The target is a PPC domain-containing protein from Bdellovibrionota.

Target sequence: MMQVQKGEKGWSVRLDIDEPLFGSLEKIAFENNWKSGFIWGLGALKNCELGFYHLHQKTYDRKMFKDEAELLALTGNLAMLEGKPFFHLHAVLGGSDFKCFGGHLFMADVAVTCELFFSEQNIPASRVDNPIIGLKHLDFCGIK

Starting antibody Fv, numbered sequentially along each chain: VH: DVQLQESGPGLVKPSQSLSLTCTVTGYVPPSIIEYNWIRQFPGNKLEWMGYIEPEGAKQYNPSLKSRISITRDTSKNQFFLQLNSVTTEDTATYYCAIIFGKDQYWGQGTLVTVSA VL: DIVLTQSPTIMSVSPGEKVTLTCSASSSVDDSYMYWYQQKPGSSPKVWIYSTSMLASGVPARFSGSGSGTSYSLTISSMEAEDAASYFCLQRSNGKSTFGGGTKLELK

Structure prediction before any mutation:
């Protein structure tokens, strides 16, 4: 159902209606041995769970948006979290009223199509604890 | 097939700390969203205690916030509950649970009795 | 803090009868984060309904969920013996969950 193609400058991905965004990306990353890189794209999503991180509480506000929305921009990265590929994604969505909303993306399903480009990075990347912010942040092992 | 097992002391003295381990075995899903602790009191009332996310963000029940800590050891597929300054009112069956997509997986529960 | 109230604490129902369990919230809750759990003696709770109306995997079609705002319900179209259990509602608001007090559903 989905289509994945390697090109000269990265990978092109089309996810199809009703496919789970994160589960599909994780499957693709496993099958193609993706370990680090950048991802961006557009399309339409539904069942989006968005978050806003409160630094001083060290907690996320989370909200589910069930309805279909235009995916105006998806940006993110892939790095290793505890030995497994982990996609850190943010989204800007457009409602049927043409108002925009967005945040950290925890979950989504494809509402119509989701069209993505992945650029592999040639350096190792992982997520490691940062106690100041209370989250695991991006770290580039082996750079030093 | 995912399995969760709670372990720890079944008896804790008042004013001490309650510490439990949840061990996740079998096929561990790559997209676990939350690692939760829930307890059930005598009389069957359920209380959500808190969770930790894979990236480290946490949420705690406000009634427990001054006493609770949830942490993970990813190298062993384990997560932990610490509840400080316990009283007899903390006697309950303690459950661990994980959320994966739309599914939830719960342990069998472990009884912890707080008494002198 | 949002309080969920389930009354009565115990409900007895004859086989084949329609059952409606209610859950009332002290203030409006997000129906995307409304859950029902079933628990039988000696077992952990199991998610039964999520997002107000979505049946969890393996839940019989005789179950349904509905509601909005402060009023939510779980319905069994025709009571069967295996449905005798305790049922708990749960809501999540800003990442914090609260359970209702539960209703024990018994077969007459």
């Amino acid at each position: 159902m989905m289509q994945v193609q390697k090109g000269e400058k990265g990978w092109s991905v089309r996810l199809d209606i009703d496919e789970p965004l994160f589960g599909s990306l994780e499957k693709i990353a496993f099958e193609n041995n993706w370990k680090s890189g950048f991802i961006w794209g557009l399309g339409a999503l539904k069942n989006c769970e968005l978050g806003f991180y409160h630094l001083h509480q060290k907690t996320y506000d989370r909200k589910m948006f069930k309805d279909e929305a235009e995916l105006l921009a998806l940006t993110g990265n892939l790095a290793m979290l505890e030995g497994k590929p982990f996609f850190h994604l943010h989204a800007v969505l457009g409602g049927s009223d043409f108002k925009c909303f967005g945040g950290h993306l925890f979950m989504a399903d494809v509402a119509v199509t989701c069209e993505l480009f992945f650029s592999e990075q040639n350096i190792p990347a992982s997520r490691v604890d940062n106690p100041i912010i209370g989250l695991k942040h991006l770290d580039f092992c082996g750079i030093k | 097939d995912v399995q969760l097992q709670e372990s720890g002391p079944g008896l804790v003295k008042p004013s001490q700390s309650l510490s439990l381990t949840c061990t996740v075995t079998g096929y561990v899903p790559p997209s676990i969203i939350e690692y939760n602790w829930i307890r059930q009191f005598p009389g069957n009332k359920l209380e959500w205690m808190g969770y930790i996310e894979p990236e480290g963000a946490k949420q705690y029940n406000p009634s427990l916030k001054s006493r609770i800590s949830i942490t993970r050891d990813t190298s062993k597929n384990q997560f932990f509950l610490q509840l400080n300054s316990v009283t007899t009112e903390d006697t309950a069956t303690y459950y661990c649970a994980i959320i994966f997509g739309k599914d939830q997986y719960w342990g069998q529960g472990t009884l912890v009795t707080v008494s002198a | 803090d949002i309080v969920l109230t389930q009354s009565p604490t115990i409900m007895s129902v004859s086989p084949g009868e329609k059952v409606t369990l209610t859950c009332s919230a002290s203030s409006s809750v997000d129906d995307s984060y409304m859950y029902w759990y079933q628990q039988k003696p000696g077992s952990s709770p199991k998610v039964w309904i999520y997002s107000t109306s979505m049946l969890a995997s393996g839940v019989p079609a005789r179950f349904s969920g509905s509601g909005s705002g402060t009023s939510y319900s779980l319905t069994i179209s025709s009571m069967e013996a295996e449905d005798a259990a305790s049922y708990f509602c749960l809501q999540r608001s800003n990442g914090k969950s609260t359970f209702g007090g539960g209703t024990k559903l018994e077969l007459k």

All structures and binding effects here are predicted by computation, and none comes from an experiment.

The first round swaps heavy A57W, in CDR-H2, and gives a large predicted loss. The alanine rests against target Y60, whereas the tryptophan variant cannot be placed reliably on the target. There is probably too little room here for an indole ring. The starting design remains the current lead.

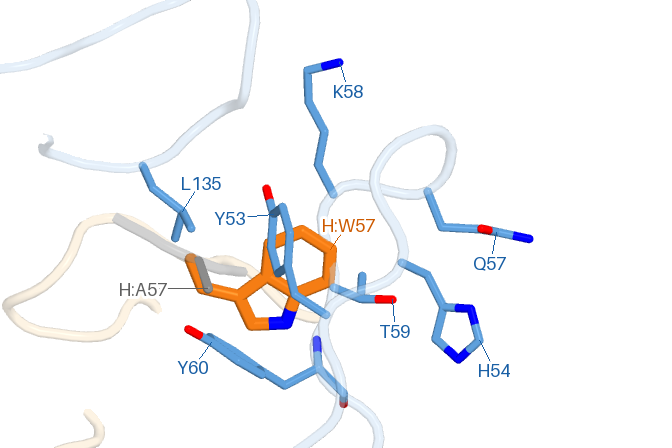
Heavy A57W overlaid on the earlier pose near target Y53, T59 and Y60, with the old side chain gray, the new one orange and target residues blue. Each close-up shows one of several predicted models, with close polar atoms joined by dashes; the discussion ignores those that don't recur across predictions.

Round 2 combines heavy I33Q in CDR-H1 with heavy E55D and Q59T in CDR-H2, and predicted affinity is essentially unchanged. Heavy position 33 gives up a marginal contact with target R62. The shorter acid at heavy 55 loses the target R127 salt bridge and F86 packing, but hydrogen bonds to target Y60, meets L135 and keeps the backbone bond to K136. Heavy T59 hydrogen bonds to target T59, where the glutamine only packed. These trades may cancel out, and none is kept.

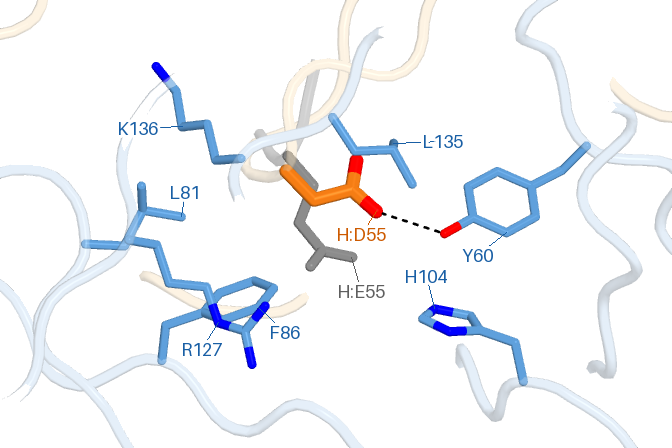
Heavy E55D with target Y60, F86, R127, L135 and K136.

Heavy E34A, in CDR-H1, is expected to make little difference to affinity in round 3. The salt bridge to target R62 disappears, while heavy I33 settles against that arginine. Heavy K102 also loses its salt bridge to target D109. These charge pairs seem to add little net binding, perhaps because charged groups must shed water to pair up. The current lead stands.

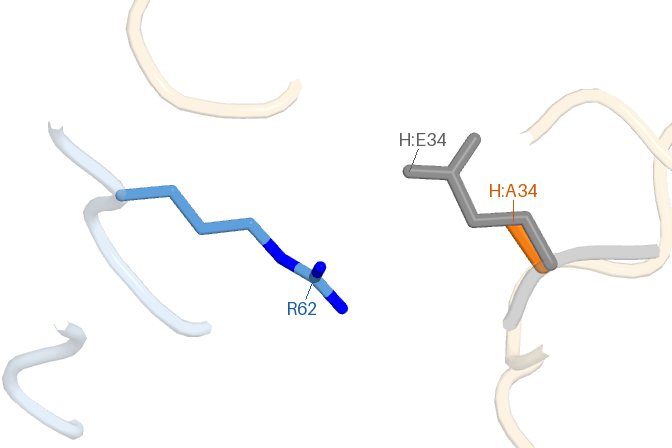
Heavy E34A beside target R62.

Round 4 pairs heavy E34D with heavy A57T, for a large predicted loss. No dependable bound structure emerges to show what becomes of the contacts with target R62 and Y60. Since heavy 34 tolerates alanine and heavy 57 has already fared poorly with a larger residue, the branched threonine is the likelier cause, though the swaps are not separated. Both are dropped.

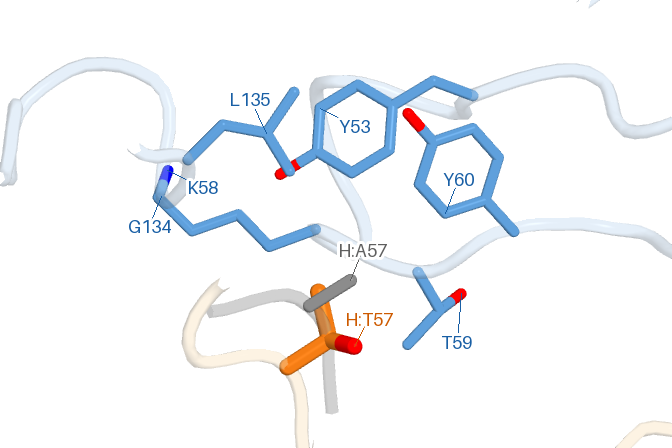
Heavy A57T near target Y53, T59, Y60 and L135.

In round 5, heavy K102Y in CDR-H3 is expected to enhance affinity. The lysine offers only its salt bridge to target D109. Tyrosine hydrogen bonds to target D109 and N47 and lies against N47 and M107, while heavy I32 gains contact with target F22. A ring with a polar tip plausibly suits this mixed patch because it covers the methionine and still gives the acid a partner. This variant becomes the current lead.

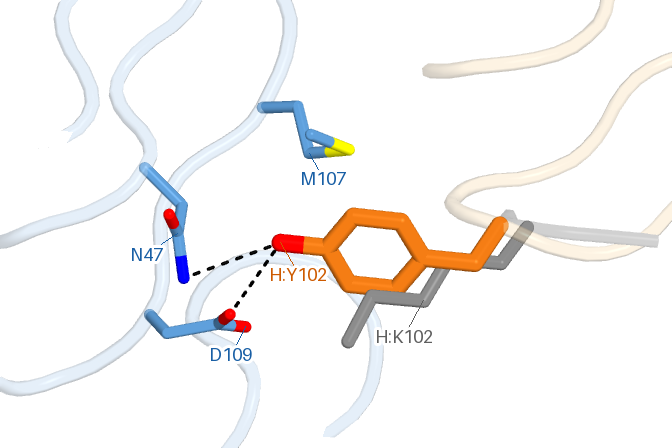
Heavy K102Y with target N47, M107 and D109.

Round 6 brings a predicted gain from heavy E55L. The glutamate's salt bridge with target R127 gives way to leucine packing against that arginine, and the target F86 contact and K136 backbone bond both persist. The likely explanation is that a nonpolar side chain is cheaper to bury beside a phenyl ring than an acid is, which also fits the lack of benefit in the aspartate variant. The leucine is carried forward.

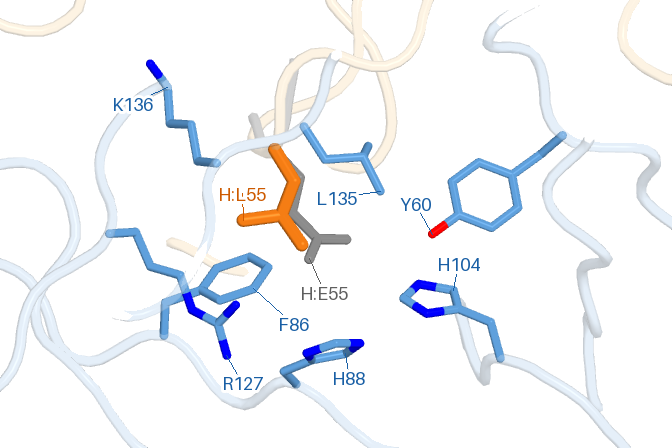
Heavy E55L among target F86, H88, R127 and K136.

Light Y33N, the CDR-L1 swap of round 7, is expected to reduce affinity. The tyrosine lies across target E49, K63 and M64, hydrogen bonding to E49 and the M64 backbone. Asparagine merely grazes M64, apparently too short to replace either the ring's surface or its hydrogen bonds. The current lead keeps tyrosine.

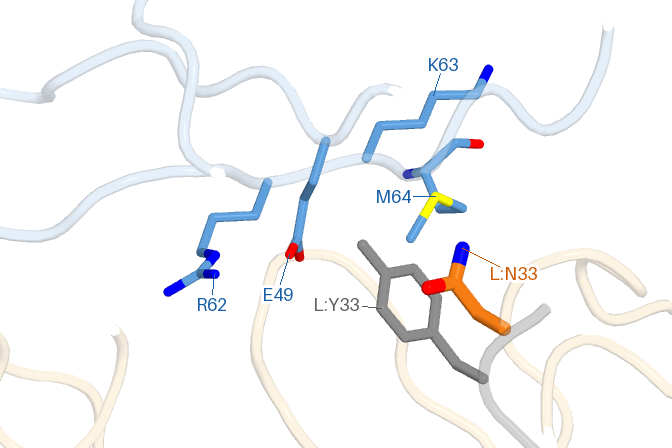
Light Y33N with target E49, K63 and M64.

Round 8 combines heavy E34D with light S32A in CDR-L1, and the result is a predicted gain. The swapped positions keep their partners: heavy D34 forms a salt bridge with target R62, and light A32 sits against target M64 and K66. Elsewhere, heavy Y51 takes over from heavy E53 in bonding to R62, heavy S31 gains target F86 and the F87 backbone, and heavy L55 loses target R127. The benefit may come from this resettling, but neither swap can be credited alone. Both enter the current lead, and the tolerance of aspartate here further implicates heavy A57T in round 4.

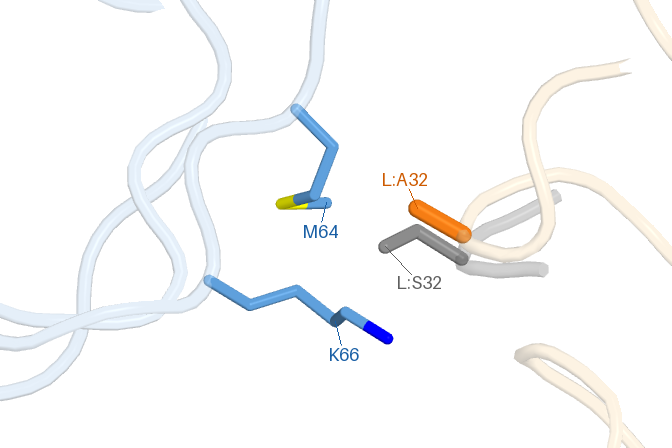
Light S32A beside target M64 and K66.

With heavy I32Q in CDR-H1, round 9 shows no appreciable change in predicted affinity. Glutamine stays against target F22 and exchanges F106 for M107. Heavy Y27 picks up target K84, while heavy S31 loses hydrogen bonds involving target E26 and F87. The position seems not to require a strictly hydrophobic residue, but the swap is not adopted.

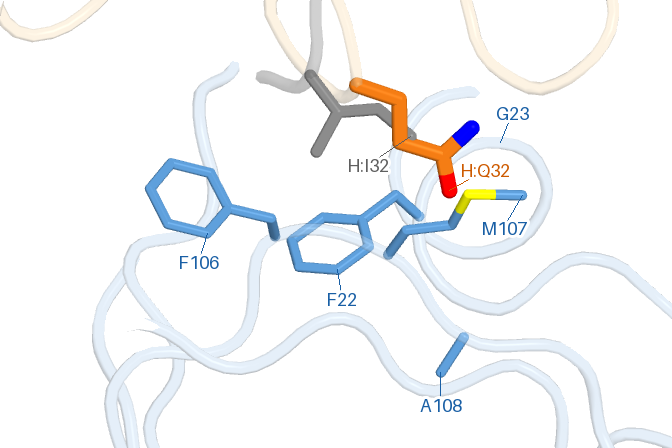
Heavy I32Q with target F22, F106 and M107.

Round 10 makes three CDR-H1 swaps, heavy P29T, P30F and I32Q, which together are expected to enhance affinity. Heavy P29 only brushes target E26, whereas threonine rests against both F22 and E26. Heavy P30 contacts target E26, K84 and P85; phenylalanine instead packs with L81, K84 and F86 and hydrogen bonds to E26 through its backbone. Heavy Q32 retains target F22 but not F106.

Because heavy I32Q alone is neutral, the proline replacements are the likelier source of the gain. Replacing a proline frees a backbone NH and lets the loop adjust, and the new ring suits the largely nonpolar surface it meets. All three swaps join the current lead.

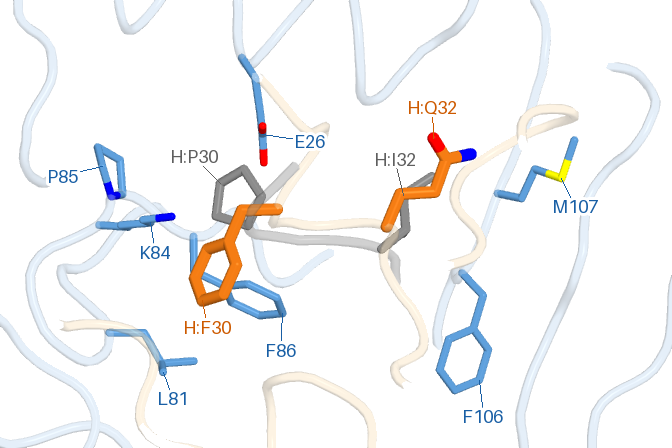
Heavy P30F and I32Q with target E26, L81, K84, F86 and F106.

A large predicted loss follows in round 11 from heavy F30N, heavy Y102V and light D31W in CDR-L1. Heavy N30 leaves the target L81, K84 and F86 patch and only skims F22 and E26. Heavy V102 holds none of the tyrosine's contacts with target N47, M107 and D109. Light W31 replaces a salt bridge to target K66 with simple packing. Removing the two heavy-chain rings probably does most of the damage, although the individual effects are unresolved. The current lead is unchanged.

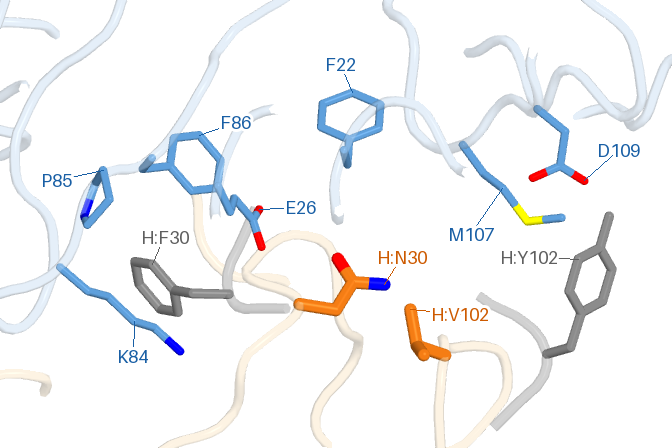
Heavy F30N and Y102V with target F22, E26, K84, F86, M107 and D109.

Heavy T29I leaves predicted affinity about level in round 12. Isoleucine keeps the contacts with target F22 and E26 and adds G23, and light R92 gains a salt bridge to target E49. The additions bring no evident benefit, suggesting that either branched side chain covers this helix well enough. Threonine stays.

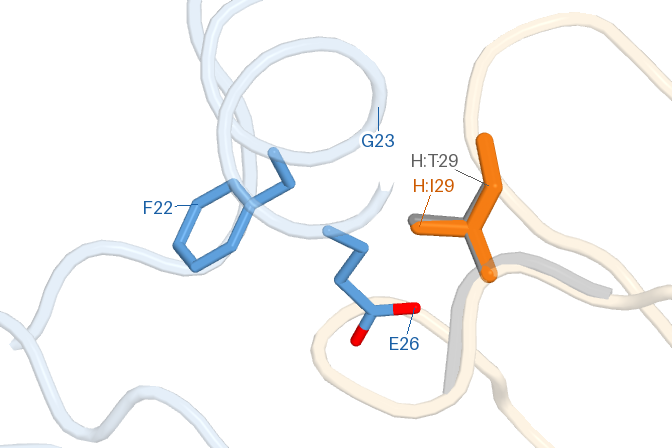
Heavy T29I against target F22, G23 and E26.

Round 13 tries light N94W in CDR-L3, with a neutral predicted effect. The asparagine is at the fringe of target Y60 and D61, and tryptophan leans on D61 alone. An acidic neighbor presumably gives a large ring little hydrophobic surface to cover. The swap is set aside.

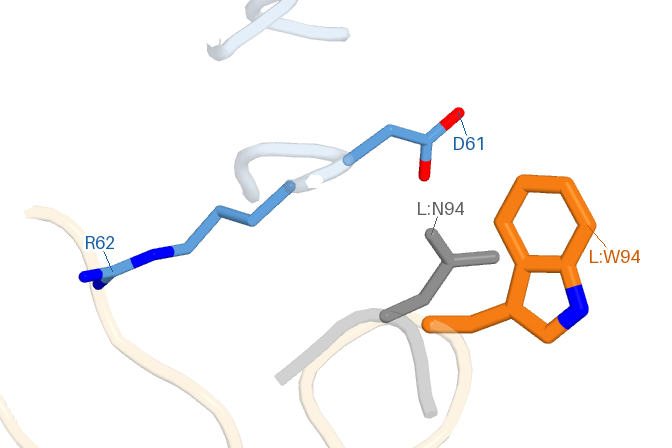
Light N94W near target D61 and R62.

In round 14, light Y33F produces a predicted loss. The ring still meets target E49 and M64 and now reaches M107, but the K63 contact goes, along with the hydrogen bonds to E49 and the M64 backbone. New bonds from light R92 to target E49 and light N94 to target D61 do not compensate. Taken with the asparagine result, this suggests the site needs a hydroxyl held at the far end of a ring. Tyrosine is retained.

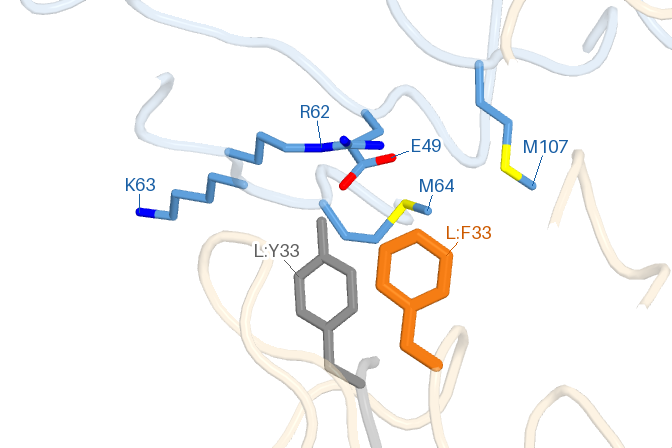
Light Y33F with target E49, K63, M64 and M107.

Light D31S is expected to leave affinity much as it is in round 15. The salt bridge to target K66 is lost, and serine finds no lasting partner. Pairing with a flexible loop lysine appears to be worth little, which also makes loss of this bridge an unlikely explanation for round 11. The current lead keeps aspartate.

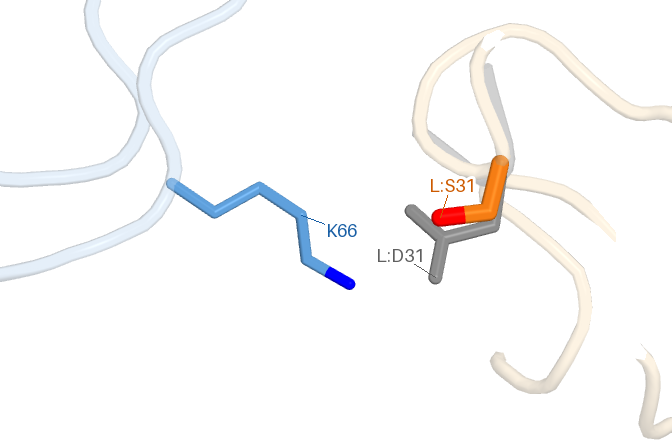
Light D31S beside target K66.

Round 16 applies heavy L55E, a return to the starting residue that is expected to reduce affinity. Glutamate restores the target R127 salt bridge and keeps the F86 and K136 contacts. Heavy E53 regains its bridge to target R62, while heavy Y51 loses its hydrogen bond to R62 and heavy Y102 its bond to target D109. As in round 6, nonpolar packing seems to serve this position better than charge pairing, and leucine stays.

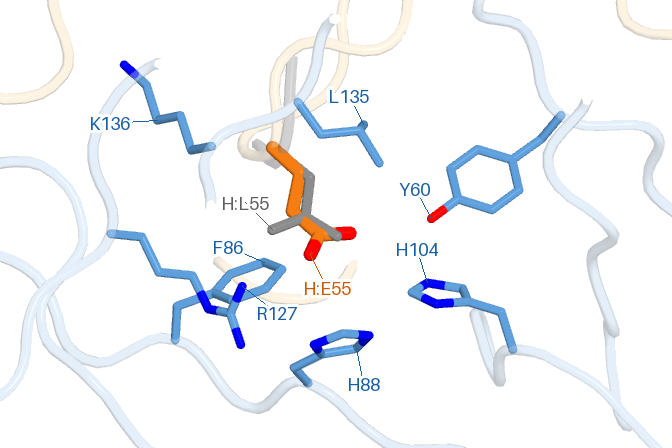
Heavy L55E among target F86, H88, R127 and K136.

The best design overall is the one from round 10, carrying heavy P29T, P30F, I32Q, E34D, E55L and K102Y together with light S32A. It shows a large predicted gain over the start, and its interface is modelled with confidence.

Final sequence: VH: DVQLQESGPGLVKPSQSLSLTCTVTGYVTFSQIDYNWIRQFPGNKLEWMGYIEPLGAKQYNPSLKSRISITRDTSKNQFFLQLNSVTTEDTATYYCAIIFGYDQYWGQGTLVTVSA VL: DIVLTQSPTIMSVSPGEKVTLTCSASSSVDDAYMYWYQQKPGSSPKVWIYSTSMLASGVPARFSGSGSGTSYSLTISSMEAEDAASYFCLQRSNGKSTFGGGTKLELK

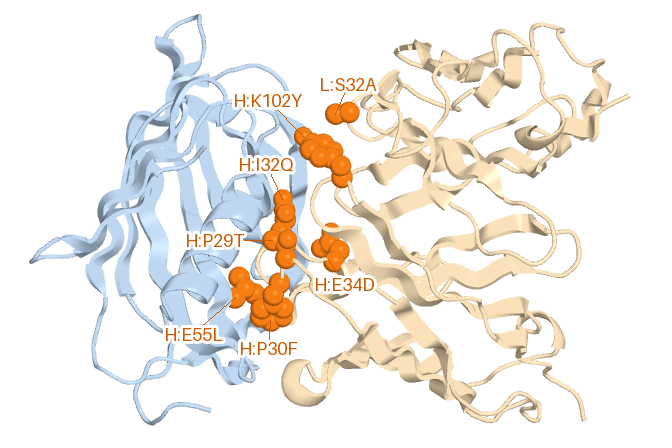
The final complex, with the target pale blue, the binder pale orange and side chains that differ from the start as orange spheres.

For this target, the predictions favor nonpolar cover around target F86: leucine at heavy 55 and, on evidence from combined swaps, phenylalanine at heavy 30 reaching L81 and K84. The neighboring heavy 29 accepts threonine or isoleucine against target F22 and E26, and heavy S31 hydrogen bonds to E26 and the F87 backbone. Tyrosine is favored at heavy 102, facing target N47, M107 and D109, and at light 33, facing target E49 and M64, where both ring and hydroxyl appear necessary. Heavy 57 is best left as alanine against target Y60. Heavy D34 and light A32 are supported only as a pair. Heavy framework residues R72, T74 and N77 also meet target E82 or K84, but their contribution is untested.

The predictions argue against bulk at heavy 57, a glutamate at heavy 55, small replacements for the interface rings and removal of the light Y33 hydroxyl. Salt bridges to target R62 and K66 from heavy 34 and light 31 look dispensable, and a larger residue at light 94 brings no predicted benefit.